User: The target is a bacterial acetyltransferase.

Target sequence: MIPKCGDNVFVGRSVEIKQWEKLSIGSNVSIHKQCYLDAGGGITIENDVSIAHQSSMISFEHAWDDAALPIRDNPVKYAPITIQSDVWIGCGCRILAGANIGSRAVVAAGAVVTKPVPPHTVVGGVPAKPIKSI

Starting binder: SSIEELEDAFEDQPEEMDAELQAEIEEFLENGEGDEGKEEEFVETITRMMDAMFAAPDAFFAAVNG

None of these binders has been made or tested; all structures and binding effects are predictions.

Rate the binder replacement Leu29Tyr as positive, negative, or null for affinity.

Model: Strongly negative, by prediction. Leu29, in the binder's first helix, rests against target Ile131. With tyrosine there, no reliable bound arrangement emerges, perhaps because the larger ring does not fit. The starting design remains the incumbent.

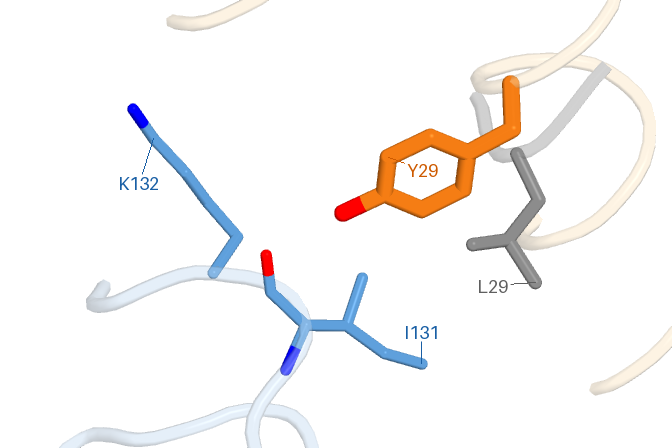
Leu29Tyr overlaid on the earlier pose, with the old side chain gray, the new one orange, and target Ile131 and Lys132 blue. Each close-up shows one of several predicted models, with close polar atoms joined by dashes; some don't hold up in repeat predictions, and the text doesn't count them.

User: Should I prioritize Glu11Asp/Asp18Glu when choosing which binders to make?

Model: No, predicted binding falls sharply. In the incumbent, Glu11 touches target Lys33, while Asp18 lies against target Ala52 and hydrogen-bonds to target Trp88. Both replacements keep the charge but alter its reach. The variant cannot be placed with confidence, and this trial cannot separate their effects.

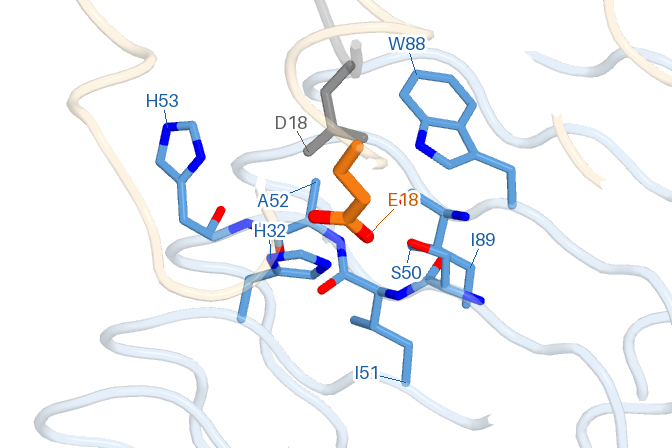
Asp18Glu overlaid on the earlier pose, near target Ala52, His53 and Trp88.

User: In which direction does Glu15His/Met50Tyr push binding?

Model: Far downward, as modelled. Binder Glu15 forms a salt bridge with target Lys33, and Met50, in the second helix, nestles against target Val87, Trp88 and Val106. The variant finds no convincing pose. Losing the charge or swapping a flexible chain for a rigid ring could each be responsible.

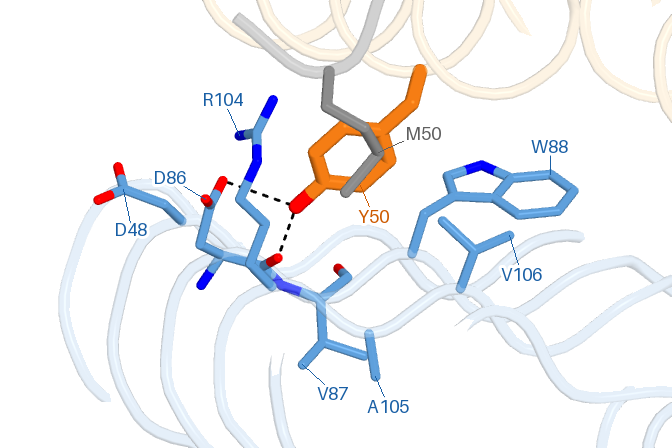
Met50Tyr with target Val87, Trp88, Arg104 and Val106.

User: How would you rate Val43Ile for affinity?

Model: The prediction is strongly negative. Binder Val43 sits against target Lys132 and Ile134, and one extra carbon leaves the complex without a dependable structure. Tight space is a possible explanation.

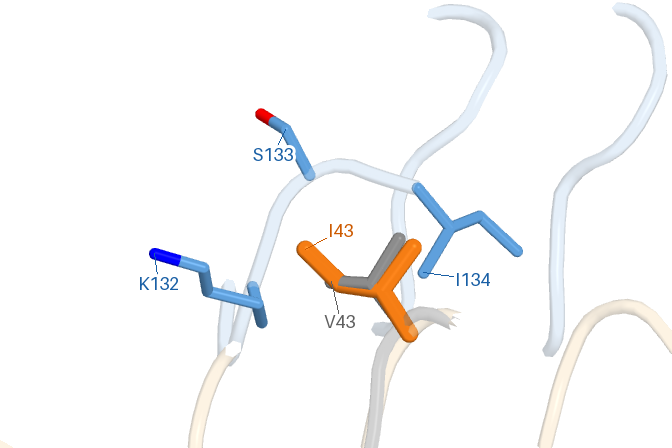
Val43Ile beside target Lys132, Ser133 and Ile134.

User: Does Asp35Asn/Pro57Arg deserve priority?

Model: Yes, predicted binding rises greatly, and this becomes the incumbent. Pro57, in the second helix, has no lasting contact with the target. Arg57 forms a salt bridge with target Asp48, hydrogen-bonds to the backbone of target Asn28 and touches target Ser30. Binder position 35, in the loop, has no steady partner before or after.

Arginine's reach and charge offer the likelier explanation, and removing proline may also steady the helix, but neither replacement is tried alone.

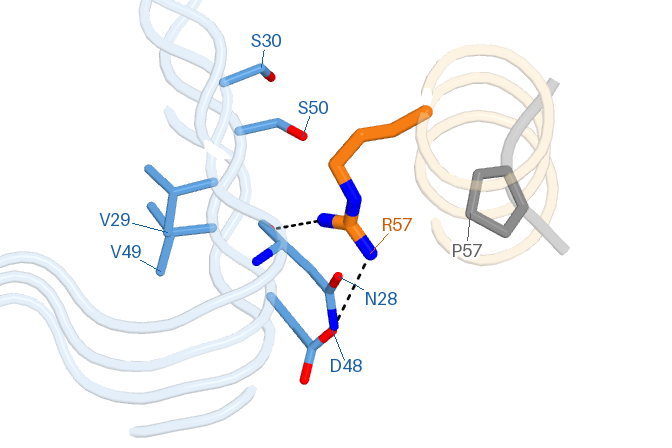
Pro57Arg with target Asn28, Ser30 and Asp48.

User: Which way does Leu29Val/Glu33Met move binding?

Model: Steeply downward in the prediction, with no trustworthy pose. The incumbent's Leu29 only grazes target Ile131, and its loop residue Glu33 has no steady target partner, so these contacts do not explain such a large loss.

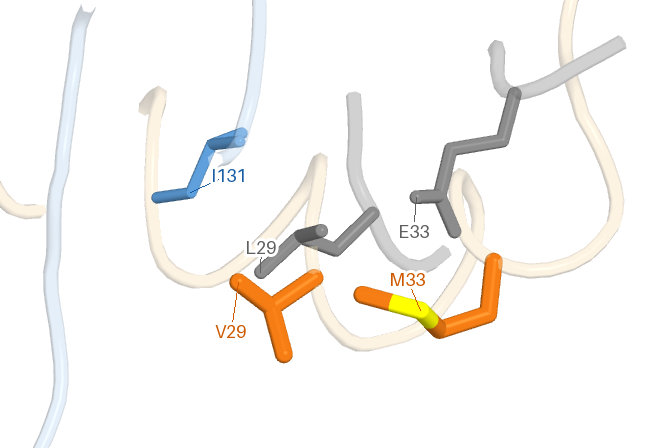
Leu29Val/Glu33Met with target Ile131.

User: Is Phe54Gln positive, negative, or null for affinity?

Model: Negative, by a wide computed margin. Phe54, in the second helix, leans on target Asp86 and Val87, and the glutamine variant has no well-defined placement. This incumbent may depend on the ring's nonpolar packing.

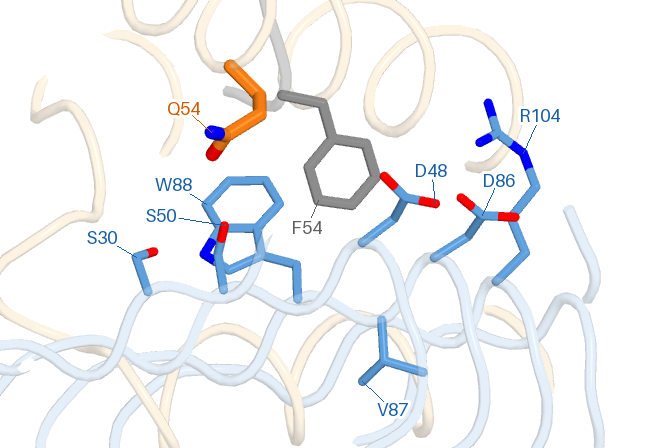
Phe54Gln overlaid on the earlier pose, near target Asp48, Asp86 and Val87.

User: Should I prioritize Glu11Asp by itself?

Model: Yes, binding is expected to rise, making this the incumbent. Asp11 keeps the same packing against target Phe10, Gly12 and Lys33, and the same backbone-mediated hydrogen bonds with target Arg13, His32 and Lys33. Elsewhere, binder Ile25 regains contact with target Ala108 while other contacts come and go, so the cause is unclear.

The result casts suspicion on Asp18Glu in the earlier pair, although the surrounding design has since changed.

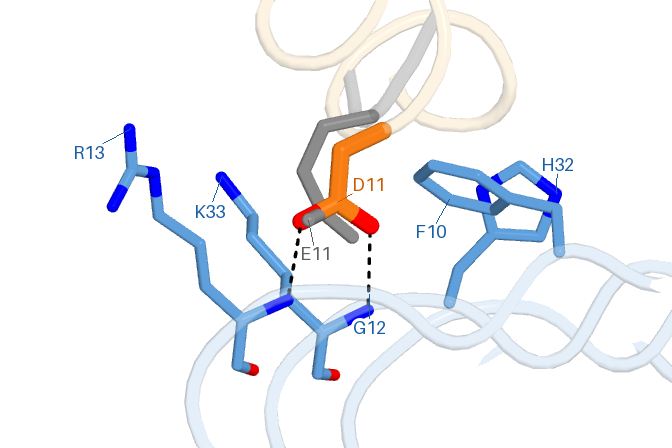
Glu11Asp among target Phe10, Gly12, Arg13, His32 and Lys33.

User: In which direction does Leu21Met/Phe54Gln push binding?

Model: Nowhere much; predicted binding holds and the incumbent stays. Binder Met21 covers target Trp88 and Val106 just as leucine does. Gln54 merely brushes target Asp86, giving up the ring's contacts with target Asp48 and Val49. Binder Arg57 gains a hydrogen bond to target Ser50, which might compensate. In this setting, the ring at 54 appears dispensable.

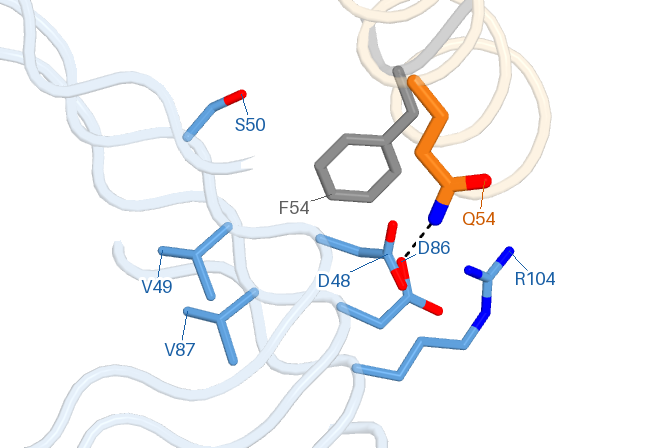
Phe54Gln with target Asp48, Val49 and Asp86.

User: Rate Ile3Val for affinity.

Model: Null, going by the prediction. Neither side chain, near the start of the first helix, engages the target steadily. The replacement is not kept.

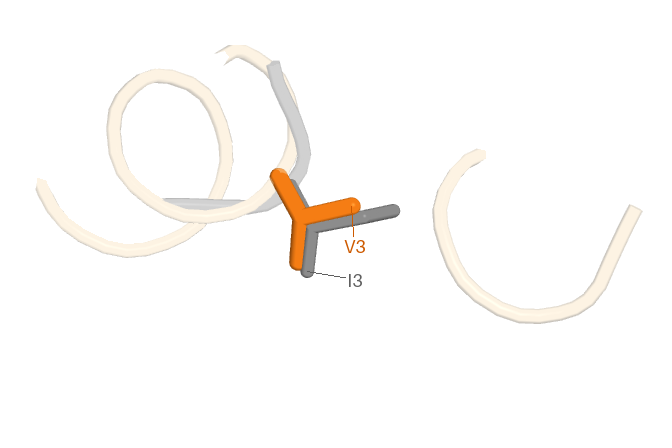
Ile3Val, with no target residue near enough to draw.

User: Is Phe28Tyr worth prioritizing?

Model: No, modelled binding falls. Either ring lies against target Ile131 and Lys132, and the added hydroxyl finds no hydrogen bond on the target. Among several shifts elsewhere, binder Glu39 loses its salt bridge to target Lys132, which may contribute to the decline.

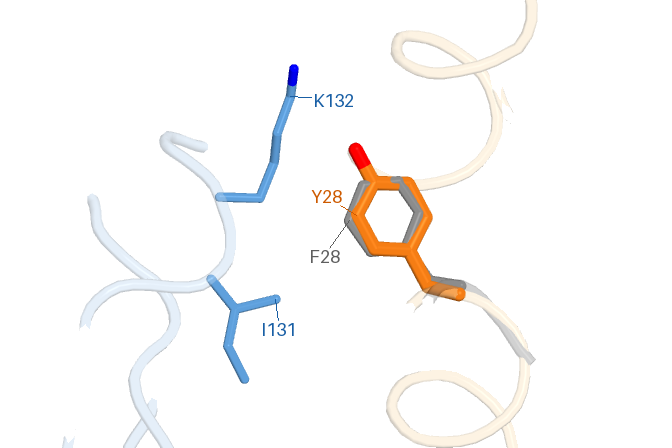
Phe28Tyr beside target Ile131 and Lys132.

User: Where does Asp8Glu/Phe42Asp/Val43Ile/Phe61Tyr take binding?

Model: Far downward, by prediction, leaving no credible pose. In the incumbent, Asp8 pairs with target Arg13, Phe42 and Val43 press against target Lys132, and Phe61 covers target Asn8, Val9 and Phe10. Val43Ile is already suspect from its own trial, and Phe42Asp trades a broad nonpolar surface for a small charged group, but the blame cannot be apportioned.

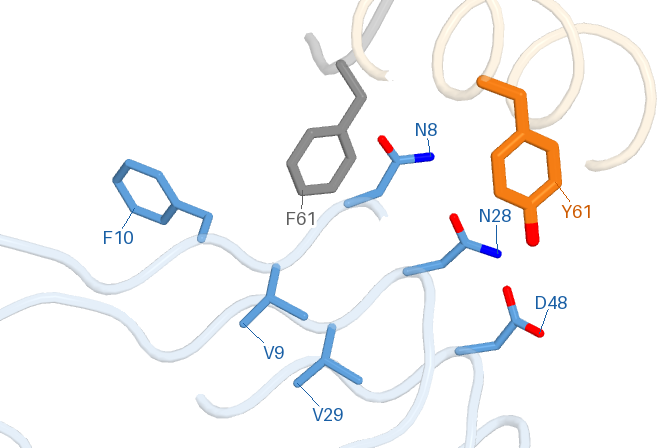
Phe61Tyr overlaid on the earlier pose, near target Asn8, Val9 and Phe10.

User: How does Glu7Tyr/Asp8Tyr/Asp18Phe/Gln22Asn rate for affinity?

Model: Strongly negative, as computed. Binder Tyr7 adds hydrogen bonds to the target backbone at Val11 and Arg13. Tyr8 gives up a salt bridge to target Arg13, though binder Asp11 and Asp12 take over that pairing. Asn22, like the glutamine it replaces, only skims target Ala109.

Binder Phe18 still touches target Trp88 but cannot make aspartate's hydrogen bonds to that residue and to the backbone of target Cys91. Their loss plausibly outweighs the new contacts, although it is not isolated here.

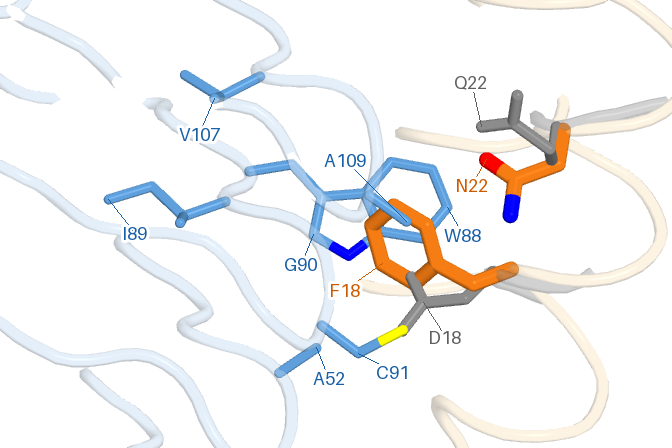
Asp18Phe/Gln22Asn with target Trp88, Gly90, Cys91 and Ala109.

User: Should Ser2Thr/Asp12Glu/Phe54Lys/Asp58Ala be a priority?

Model: There is no particular reason; expected binding is about unchanged, so the incumbent stands. Binder positions 2 and 58 have no steady target contact either way, and Glu12 preserves the salt bridge to target Lys33. Lys54 touches target Asp48 without forming a salt bridge, and drops the contacts with target Val49 and Asp86. Again the ring seems replaceable.

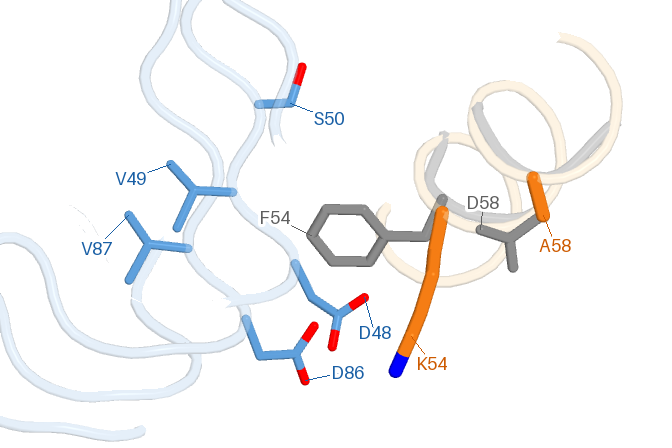
Phe54Lys/Asp58Ala near target Asp48, Val49 and Asp86.

User: In which direction does Asp11Glu/Pro14Met/Phe28Tyr/Phe54Gln push binding?

Model: Upward in the prediction, and all four replacements pass into the new incumbent. Binder Pro14 touches target His32 and Ala52, whereas Met14 spans target His32 and Trp88. The restored Glu11 hydrogen-bonds to target His32 through its side chain. Tyr28 keeps phenylalanine's partners, and Gln54 makes only glancing contact with target Asp48. Elsewhere, binder Gln22 gains a hydrogen bond to the backbone of target Ala109, while binder Asp12 loses its salt bridge to target Lys33.

Methionine suits both a helix and aromatic neighbors, and earlier trials show no benefit from the other three replacements. That makes Pro14Met a reasonable guess for the gain, but it is never tried alone, and the four may act together.

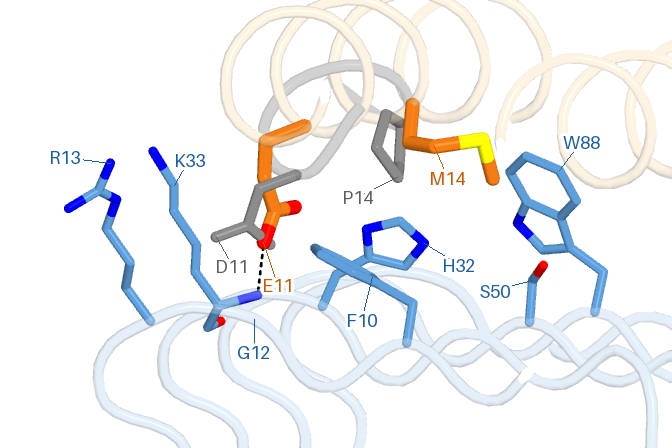
Asp11Glu/Pro14Met with target Phe10, His32, Lys33 and Trp88.

User: Rate Gln22Trp/Asp51Gln/Arg57Lys/Phe60Thr for affinity.

Model: Negative, as modelled, so the incumbent is retained. Binder Trp22 touches target Ala109 but loses the backbone hydrogen bond. Gln51 forfeits the salt bridge to target Arg104, and Thr60 loses the contact with target Phe10. Lys57 still hydrogen-bonds to target Asn28 and Ser50, but trades target Asp48 for Val49. Any of these losses could matter.

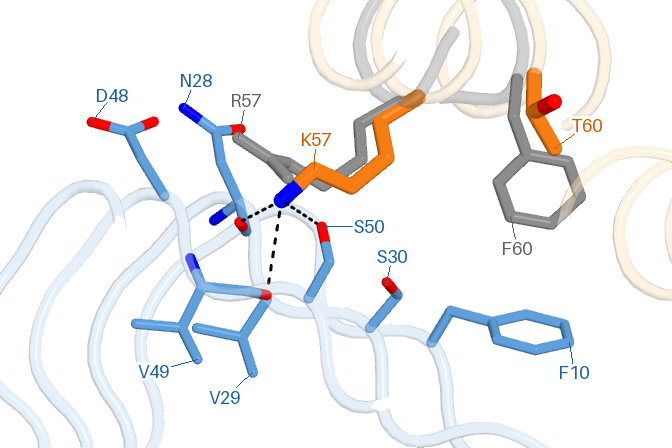
Arg57Lys/Phe60Thr with target Phe10, Asn28, Asp48 and Ser50.

User: Which design comes out best, and what does this target want from a binder?

Model: The best is the current incumbent: SSIEELEDAFEDQMEEMDAELQAEIEEYLENGEGNEGKEEEFVETITRMMDAMQAARDAFFAAVNG

It differs from the start by Pro14Met/Phe28Tyr/Asp35Asn/Phe54Gln/Pro57Arg and is predicted to bind far better, with a confidently modelled interface.

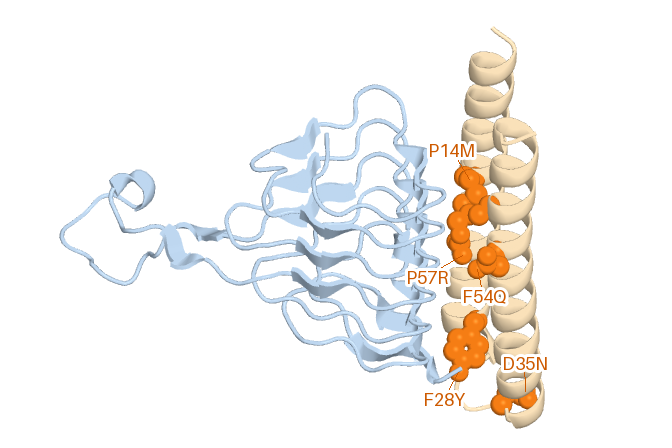
The final complex, with the target pale blue, the binder pale orange, and side chains that differ from the start as orange spheres.

The predictions favor two helices that lay nonpolar side chains along the target's strands. Binder Met14, Met17, Leu21 and Met53 gather around target Trp88, with Met50 on target Val106. Toward one end, binder Ile25 meets target Ala108 and Val122, while Tyr28, Leu29, Phe42, Val43 and Ile46 cover target Ile131, Lys132 and Ile134. Toward the other, binder Phe10, Phe60 and Phe61 surround the target's own Phe10.

They also favor well-placed polar groups: aspartate at binder position 18 for target Trp88 and the Cys91 backbone, glutamine at 22 for the target's Ala109 backbone, and arginine at 57 for target Asn28, Asp48 and Ser50. Acids at binder positions 8, 15, 39 and 51 meet target Arg13, Lys33, Lys132 and Arg104, respectively. Either acid can serve at 11, and the choices at 28 and 54 depend on the rest of the binder.

The predictions argue against tyrosine at 29 and isoleucine at 43, each costly alone. Less certainly, since the evidence comes from combined replacements, they discourage changing binder Asp18, putting a charge at 42 or a ring at 50, and giving up established hydrogen bonds and salt bridges.